# Mutating a nanobody against Alba

The starting design was a 123-residue nanobody modelled against Alba, a DNA/RNA-binding protein from the TACK group of archaea.

Target sequence: MSKANKKTEEENVAEQKEAAPSAPQKKSEPNVIYIGKKGVMAYVLSAVLQLSQSPFVVLKSRGRAISKAVDVSQVLINRFGDGKYFVKEVNLGTETLQAPDGTSRNVSTIDIVVSKKA

Starting nanobody: QVQLVESGGGLVQAGGSLRLSCAASGSPYSFDTMGWYRQAPGKERELVAAIEYGDIRIYADSVKGRFTISRDNAKNTVYLQMNSLKPEDTAVYYCNFFYDKGGTPFPNAEMYWGKGTPVTVSS

The predicted pose of the binder on its target:
């Protein structure tokens, strides 16, 4: 009974619940895109797919990735959506993160809500 | 001047396969993102699949598991292998290449579109 695979998911298995730190915590939040190391266009195109199915998408980012999240939002509204996409909301914040050496660090965060006009 | 040359469209029975290709000629550079969109009569153009330079692939839910996108950077070419075709895949398919010219602000980038290749899937 092999799981129909895939994913991103080369580490299968739903068997080690809380001891499974890998991919499984990527709980689907269908309208949220976490901005990381991929190129700007990968996130732009993921957002285009979300906006084809939903009235908005949230671009979430922190630290050095914040500038990339802003770029993603601007490519979306200027090159896609035919004038129908706009930035509805921007929320700024701070998170405290634990570094591998046990120290804590604060990082800036941003959530950018891009919506479709009716 | 950059020209996108598409090939591989046509008429096919449901359950069949087609392979689309699109090559950029006249380009002195590598593209950041290559992709395929489609437009059926009376519908908006929709993204089907895209692949960025680092091999990250993005698919619409309606084609996952049936379509595979790939690219050959040396030839500036993108491919779309379309298997298990259904009548609802009938559309004109357009390739799209994205190149970031650099500079600031970042949205100073060029997008290139092919002229489209029709795909018809009959029952």
């Amino acid at each position: 009974m092999s799981k129909a695979n895939k994913k991103t998911e080369e580490e299968n298995v739903a068997e080690q619940k809380e001891a499974a730190p890998s991919a499984p915590q990527k709980k689907s939040e269908p309208n949220v895109i976490y901005i990381g190391k991929k190129g700007v266009m990968a996130y732009v195109l993921s957002a285009v797919l979300q906006l084809s199915q939903s009235p908005f998408v949230v671009l979430k980012s922190r630290g050095r990735a914040i500038s990339k999240a802003v770029d993603v939002s601007q490519v979306l509204i200027n090159r896609f959506g035919d004038g129908k996409y706009f930035v509805k909301e921007v929320n700024l914040g701070t998170e405290t993160l634990q570094a591998p050496d046990g120290t804590s660090r604060n990082v800036s965060t941003i959530d950018i809500v891009v919506s479709k006009k009716a | 001047q950059v020209q996108l040359v598409e090939s591989g469209g046509g008429l096919v029975q449901a359950g069949g396969s087609l392979r689309l290709s699109c090559a950029a000629s006249g380009s002195p550079y590598s593209f950041d993102t290559m992709g395929w969109y489609r437009q059926a009569p009376g519908k908006e153009r929709e993204l089907v699949a895209a692949i960025e330079y680092g091999d990250i692939r993005i698919y619409a839910d309606s084609v996952k598991g049936r379509f595979t996108i790939s690219r050959d950077n040396a030839k500036n070419t993108v491919y779309l292998q379309m298997n298990s075709l259904k009548p609802e895949d009938t559309a004109v398919y357009y390739c799209n290449f994205f190149y970031d010219k650099g500079g600031t602000p970042f949205p100073n980038a060029e997008m290139y579109w092919g002229k489209g290749t029709p795909v018809t899937v009959s029952s």

Residues are numbered sequentially along each chain, not by an antibody scheme. The nanobody lay across a largely hydrophobic helical face of Alba. Its Thr33 in CDR1 and Phe98 in CDR3 met the target's Met41, while framework Leu47 and CDR2's Glu52 and Ile58 together covered the target's Ala42, Leu45 and Leu49. Further along CDR3, Phe106 touched Alba's Val40, the backbone of Ala109 hydrogen-bonded to Alba's Arg79, and Met111 rested on that arginine and the adjacent Phe80. At the edges, binder Ile56 touched target Lys38, and binder Glu44 formed a salt bridge with target Lys84.

All structures and binding changes here were computed, and none was measured in the lab. Each variant was built on the current lead, the best design up to that point, and compared with it.

## Phenylalanine in place of Ala109

Phenylalanine in place of Ala109 produced tighter predicted binding than the starting design. Alanine had offered only its backbone hydrogen bond to the target's Arg79. Phenylalanine kept that bond and added a ring against the target's Met41, while binder Phe98 picked up a contact with Alba's Phe80. Methionine's flexible, nonpolar side chain fits well against aromatic rings, which probably helped. This variant became the current lead.

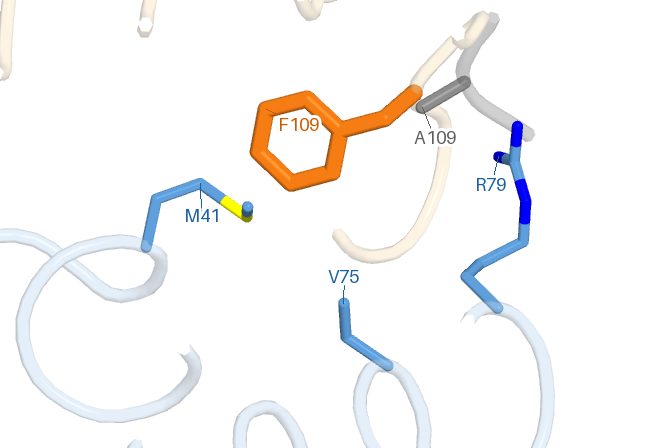
Phenylalanine (orange) in place of Ala109 (gray), with the target's Met41, Val75 and Arg79 (blue) and the old binder laid onto the new pose. Throughout, dashed lines are the polar contacts of just the one model drawn; the text follows the consensus of the predictions, so the two can differ.

## Proline in place of Phe98

With proline in place of Phe98, the variant was predicted to perform on par with the current lead. Proline still touched Alba's Met41 but no longer reached its Phe80, suggesting that a large aromatic side chain was dispensable here. The lead was unchanged.

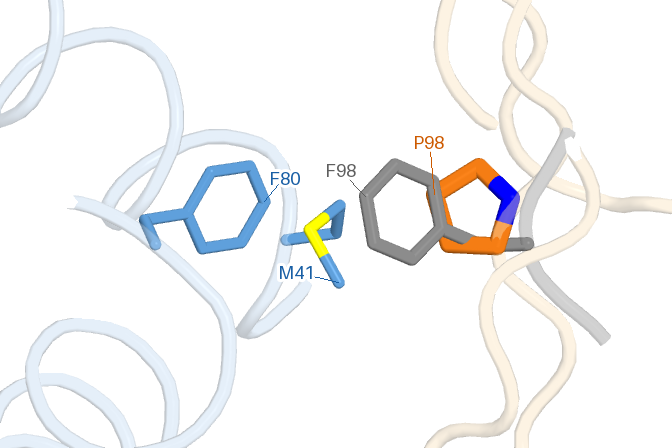
Proline in place of Phe98, beside the target's Met41 and Phe80.

## Tryptophan in place of Glu110

Tryptophan in place of Glu110 reduced modelled target engagement. The glutamate had only grazed Alba's Arg79, and tryptophan found no lasting partner, although binder Phe109 gained a contact with target Val40. Losing a negative charge near the arginine may have mattered, but the contacts leave the cause unclear. The mutation was dropped.

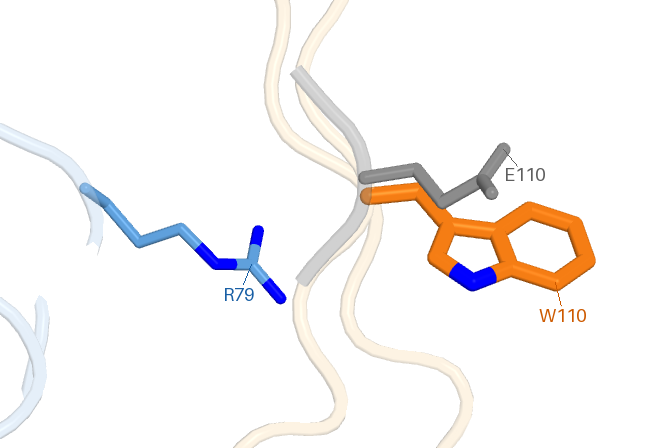
Tryptophan in place of Glu110, near the target's Arg79.

## Isoleucine in place of Phe98

With isoleucine in place of Phe98, predicted binding went up. Like proline, isoleucine kept the contact with target Met41 and gave up target Phe80, but this time the nanobody shifted its pose. A compact, branched side chain may have let the surfaces settle together better, though the contacts alone do not explain its advantage over proline. Ile98 joined Phe109 in the current lead.

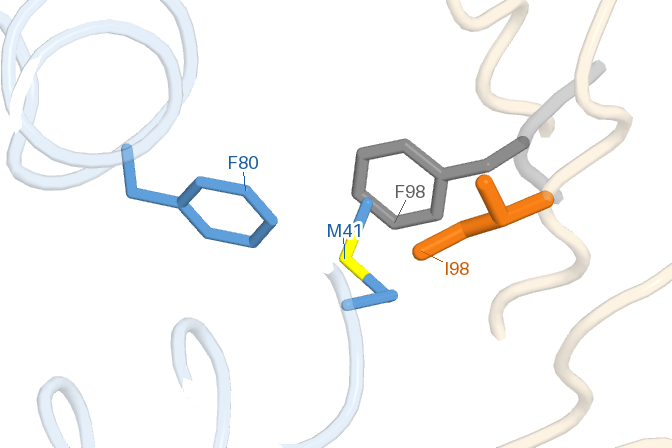
Isoleucine in place of Phe98, with the target's Met41 and Phe80.

## Asparagine in place of Pro107

For asparagine in place of Pro107, the prediction was essentially no change in affinity. In the lead, proline lay against Alba's Val40 and Asp71. The pose moved and asparagine met Alba's Arg79 instead, while binder Phe106 gained target Asn78 and binder Met111 lost Arg79. The exchanges seem to have balanced out, and proline stayed.

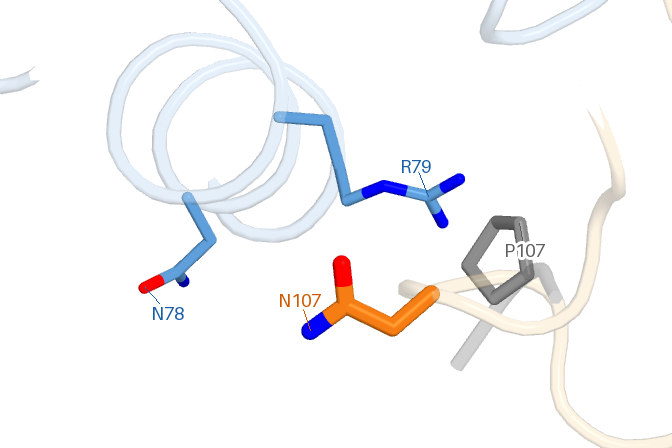
Asparagine in place of Pro107, with the target's Asn78 and Arg79 and the old binder laid onto the new pose.

## Valine in place of Phe109

According to the model, valine in place of Phe109 likely diminished binding. The lead's ring touched both Met41 and Val75 of the target. Valine reached neither, keeping the backbone bond to Alba's Arg79 and leaning on that residue. The pose shifted, separating binder Thr33 from target Met41 and binder Pro107 from target Asp71. Valine was hydrophobic but apparently too short, and Phe109 remained.

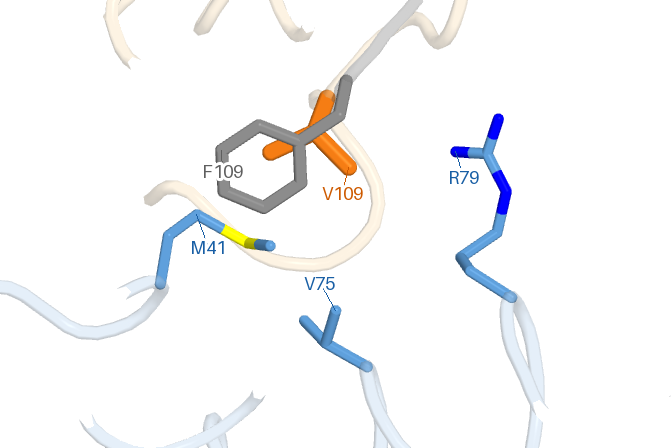
Valine in place of Phe109, among the target's Met41, Val75 and Arg79.

## Histidine in place of Phe109

Histidine in place of Phe109 produced looser predicted binding than the current lead. The pose shifted, yet histidine retained the contacts with Alba's Met41 and Val75 and the backbone bond to its Arg79. Reach was therefore probably only part of the requirement, since a polar ring is more costly to bury between nonpolar side chains. Phenylalanine was kept.

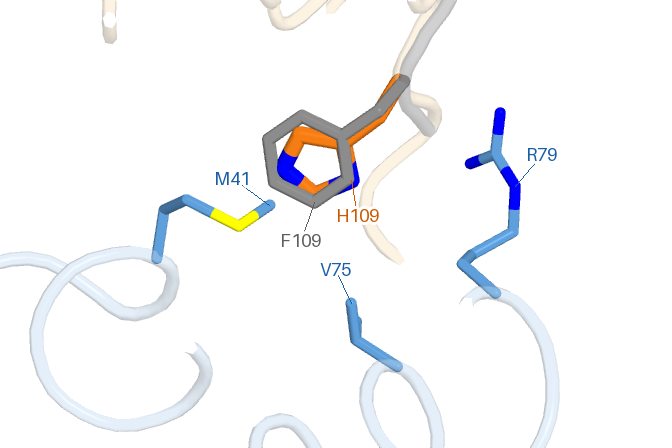
Histidine in place of Phe109, with the target's Met41, Val75 and Arg79.

## Aspartate in place of Glu52, leucine in place of Ile98, alanine in place of Phe109

The variant combining Asp52, Leu98 and Ala109 was predicted to perform far worse than the current lead. The model could not place it reliably, so there were no new contacts to read. Previously, Glu52 had touched target Ala42 and hydrogen-bonded to its backbone, Ile98 had touched target Met41, and Phe109 had spanned target Met41 and Val75. Removing the ring plausibly hurt, but the blame cannot be divided among the three. None was kept.

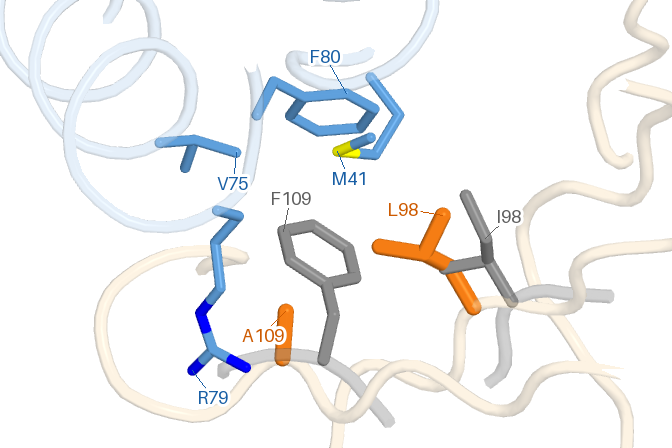
Alanine in place of Phe109 and leucine in place of Ile98, with the target's Met41, Val75, Arg79 and Phe80.

## Phenylalanine in place of Ile56

Phenylalanine in place of Ile56 left modelled engagement comparable to the lead's. The ring kept isoleucine's contact with Alba's Lys38 and added its Ala42. Extra nonpolar bulk beside this charged loop residue seemed to offer little, and the mutation was not carried forward.

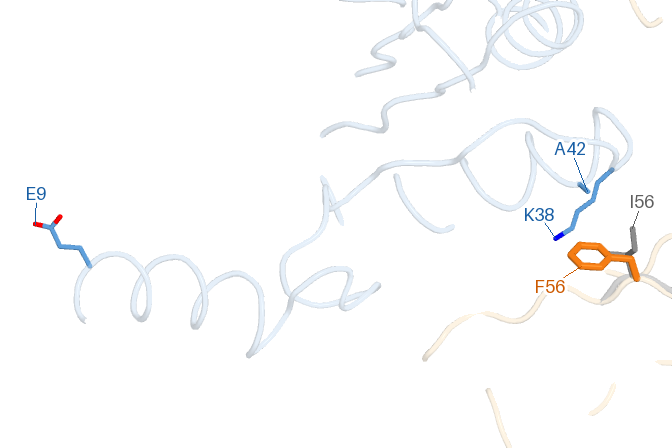
Phenylalanine in place of Ile56, with the target's Glu9, Lys38 and Ala42.

## Aspartate in place of Phe106

With aspartate in place of Phe106, predicted binding went down. In the lead, the ring rested on Alba's Asp71 and Gln74. Aspartate held no consistent contact, and the pose moved. It offered less surface and put a negative charge where the ring had met an acidic residue, and either could explain the loss. Phe106 stayed.

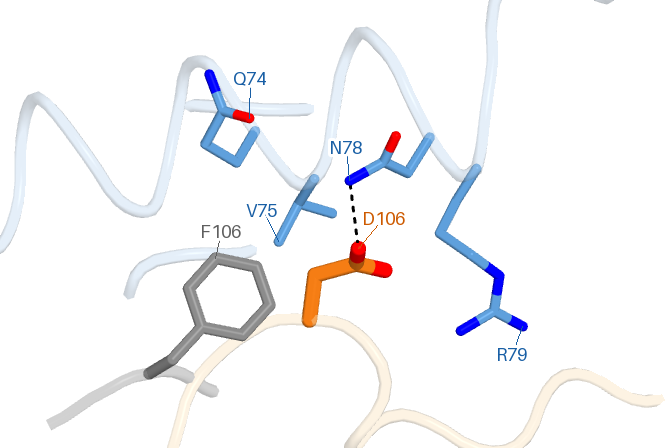
Aspartate in place of Phe106, with the target's Gln74, Val75, Asn78 and Arg79 and the old binder laid onto the new pose.

## Tyrosine in place of Phe106

Tyrosine in place of Phe106 brought no real change in predicted affinity. It touched the target's Gln74 and Val75 rather than Asp71 and Gln74, and hydrogen-bonded to Alba's Asn78 and the backbone of its Gln74. Surface hydrogen bonds often just replace bonds to water, which may be why these added nothing overall. Either ring appeared acceptable, and the lead kept phenylalanine.

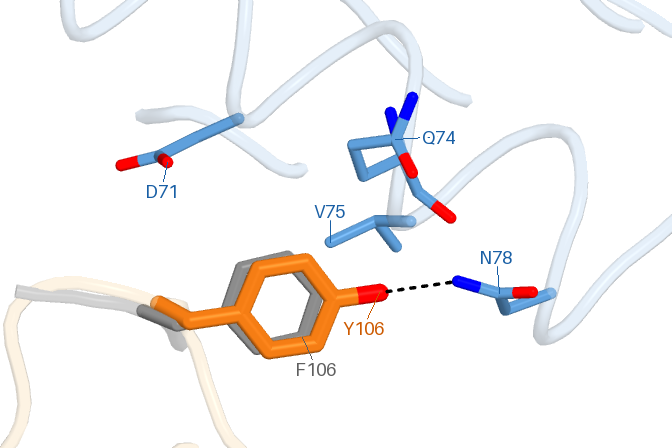
Tyrosine in place of Phe106, with the target's Asp71, Gln74, Val75 and Asn78.

## Leucine in place of Glu52, lysine in place of Ile58, phenylalanine in place of Tyr99

The model indicated that Leu52, Lys58 and Phe99 together likely enhanced binding. Leucine gave up glutamate's hydrogen bond to the backbone of target Ala42 but lay against Alba's Met41, Ala42 and Leu45. Lysine kept isoleucine's contacts with target Ala42 and Leu45, lost Leu49, and hydrogen-bonded to Alba's Ser46 and the Ala42 backbone. Position 99 had no stable target contact before or after, while binder Phe109 gained target Val40.

The two CDR2 mutations look complementary, with leucine covering nonpolar surface and lysine supplying both a hydrocarbon stem and a hydrogen-bonding tip. No mutation was tested alone, so the credit belongs to the set. All three entered the current lead.

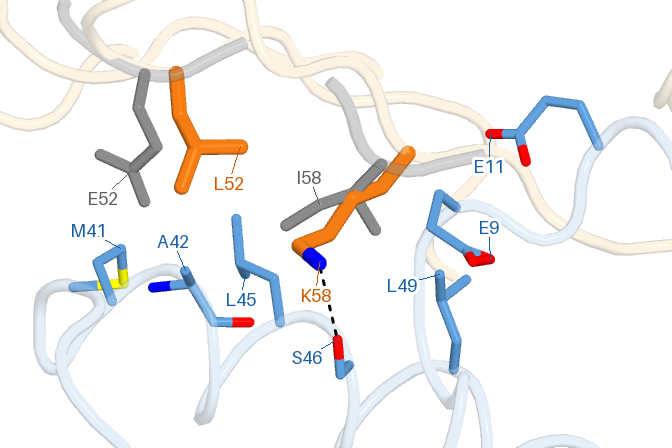
Lysine in place of Ile58 and leucine in place of Glu52, with the target's Glu9, Glu11, Met41, Ala42, Leu45, Ser46 and Leu49.

## Asparagine in place of Ser30, phenylalanine in place of Pro107, valine in place of Glu110

Asn30, Phe107 and Val110 together produced predicted binding about equal to the lead's. Position 30 remained without a regular partner, and valine merely brushed Alba's Arg79, as glutamate had. Phenylalanine touched the target's Gln74 and Val75, where proline now touched Asp71 and Val75, and binder Phe109 lost target Val40. These modest changes may have offset one another. The set was not adopted.

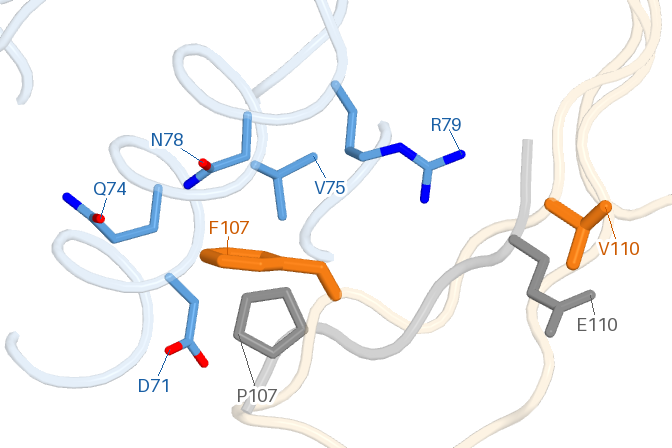
Phenylalanine in place of Pro107 and valine in place of Glu110, with the target's Asp71, Gln74, Val75, Asn78 and Arg79.

## Arginine in place of Lys58, tryptophan in place of Pro105, leucine in place of Pro107

The variant with Arg58, Trp105 and Leu107 performed on par with the lead in the model. Arginine preserved lysine's hydrogen bonds to Alba's Ala42 and Ser46, but lost target Leu45 and came near the like-charged target Lys38. Tryptophan lost proline's faint touch on target Asp71. Leucine also left Asp71, kept target Val75 and made a backbone hydrogen bond to target Arg79.

As the pose shifted, binder Phe106 gained Alba's Asp71, Phe109 traded Alba's Val40 for packing on its Arg79, and Met111 lost that arginine. Gains and losses apparently cancelled, and the lead stood.

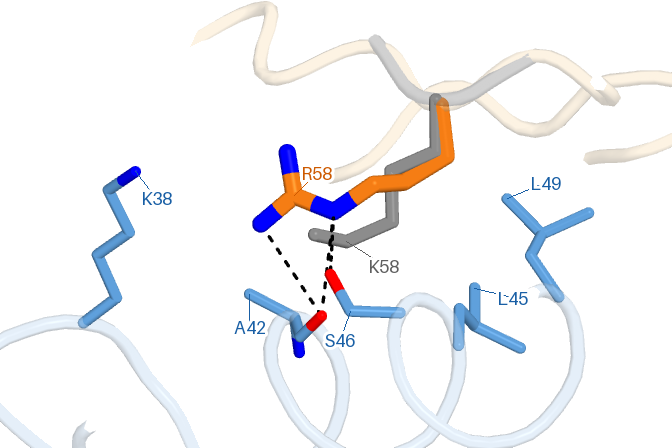
Arginine in place of Lys58, with the target's Lys38, Ala42, Leu45, Ser46 and Leu49 and the old binder laid onto the new pose.

## Phenylalanine in place of Thr33, leucine in place of Lys58, aspartate in place of Glu110

Phe33, Leu58 and Asp110 together sharply reduced modelled engagement. Phenylalanine met Alba's Leu45 instead of threonine's partner, Met41. Leucine retained only target Leu45, losing Ala42 and both of lysine's hydrogen bonds. Aspartate lost the marginal contact with target Arg79, and binder Phe109 lost target Val40. The missing hydrogen bonds and the bulk at position 33 are both plausible causes, but neither was isolated. The set was discarded.

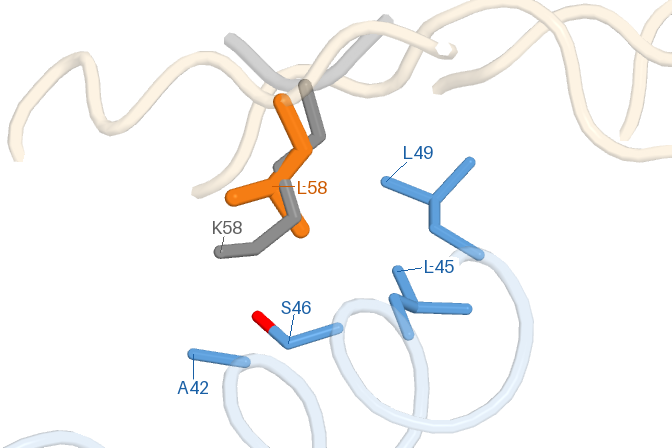
Leucine in place of Lys58, with the target's Ala42, Leu45, Ser46 and Leu49.

## Serine in place of Thr33, histidine in place of Tyr59, lysine in place of Pro107

With Ser33, His59 and Lys107, predicted binding fell. Serine, lacking threonine's methyl group, only skimmed Alba's Met41 and Leu45. Histidine, like tyrosine, scarcely reached target Leu49. Lysine lost proline's contacts with target Asp71 and Val75. The pose shifted, and binder Pro105 met target Val40 while Phe109 left it. Thinner packing at positions 33 and 107 may have contributed, and none of the three was retained.

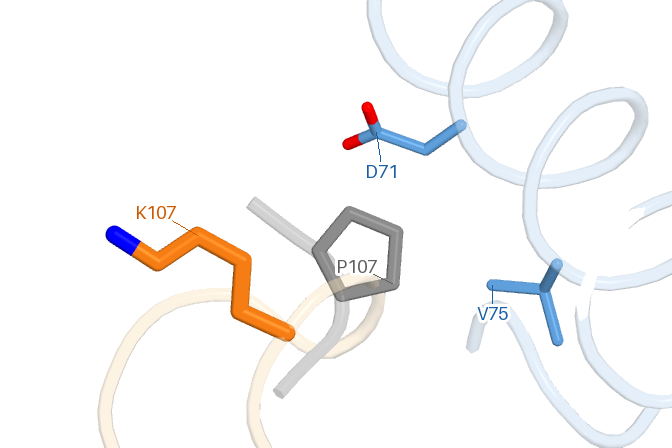
Lysine in place of Pro107, with the target's Asp71 and Val75.

## Glutamate in place of Ile98

For glutamate in place of Ile98, the predicted outcome was a large loss of affinity. Isoleucine had sat against Alba's Met41, and with glutamate the model found no trustworthy arrangement for the complex. Phenylalanine, proline and isoleucine had all offered nonpolar surface here, so the cost of burying a charge is the likely explanation. Ile98 stayed.

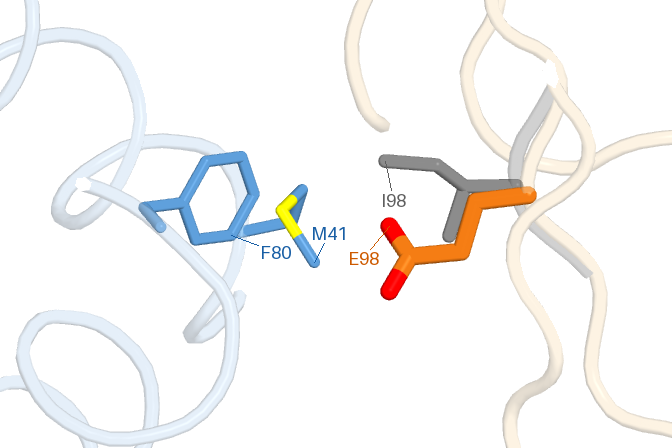
Glutamate in place of Ile98, laid onto the earlier design's pose beside the target's Met41 and Phe80.

## Glutamate in place of Tyr53, glutamate in place of Ile56, phenylalanine in place of Pro107

By the model's account, Glu53, Glu56 and Phe107 together likely strengthened binding. Position 53 had no persistent target contact either way. Ile56 had none in the current lead, whereas Glu56 lay against Alba's Lys38 and formed a salt bridge with it. Phenylalanine kept proline's contact with target Val75 but lost Asp71.

Binder Lys58 also came close to target Lys38, a repulsion that Glu56 may have softened. The salt bridge is an attractive explanation, especially as Phe107 had appeared in an earlier neutral set, but it was not tested alone. All three mutations were carried forward.

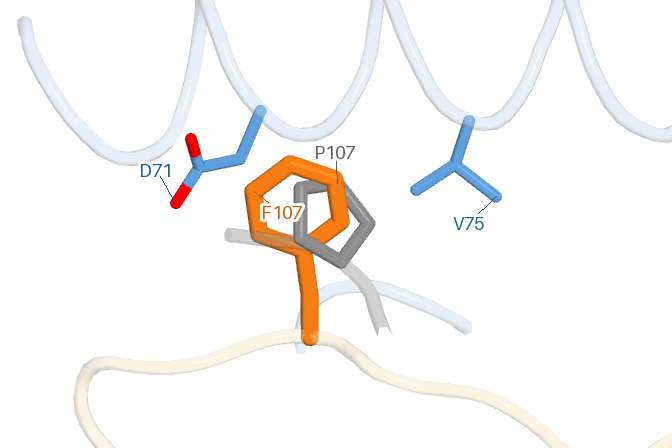
Phenylalanine in place of Pro107, with the target's Asp71 and Val75.

## The final design

That last variant was the best overall, with a confidently modelled interface and far better predicted binding than the start. It differed from the original by Leu52, Glu53, Glu56, Lys58, Ile98, Phe99, Phe107 and Phe109.

Final nanobody: QVQLVESGGGLVQAGGSLRLSCAASGSPYSFDTMGWYRQAPGKERELVAAILEGDERKYADSVKGRFTISRDNAKNTVYLQMNSLKPEDTAVYYCNFIFDKGGTPFFNFEMYWGKGTPVTVSS

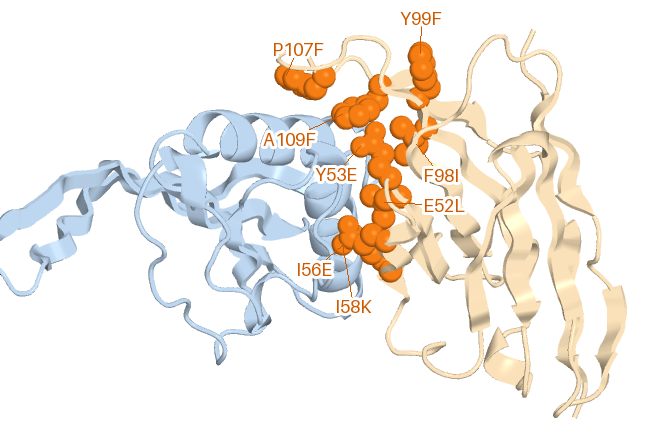
The whole final complex, with Alba in pale blue, the nanobody in pale orange and side chains that differ from the start as orange spheres.

## What Alba wants from a binder

The predictions favor nonpolar coverage of Alba's Met41 and its neighbors. The clearest evidence came from single mutations. Binder position 109 preferred a large nonpolar ring, which finally touched target Val40, Met41 and Val75 while its backbone bonded to Arg79. Position 98 preferred isoleucine against Met41. Around them, binder Thr33 also met Met41, Leu52 covered target Met41, Ala42 and Leu45, Leu47 covered target Leu45, Val48 and Leu49, and Met111 rested on target Arg79 and Phe80. Position 106 accepted either aromatic ring tried, and position 107 tolerated several side chains.

Around that core, the predictions favor polar groups with specific partners, although the support is less direct. Binder Lys58 hydrogen-bonded to target Ala42 and Ser46, and binder Glu56 paired with target Lys38, both having arrived alongside other mutations. In the framework, Glu44 paired with Alba's Lys84 and Asp61 hydrogen-bonded to Alba's Gln53, and neither was varied.

The predictions argue against a charge like glutamate's at position 98, a small or polar side chain at 109, aspartate at 106 and tryptophan at 110. They also suggest caution in replacing Thr33 or removing the hydrogen-bonding tip at 58, changes that were only tried in combinations.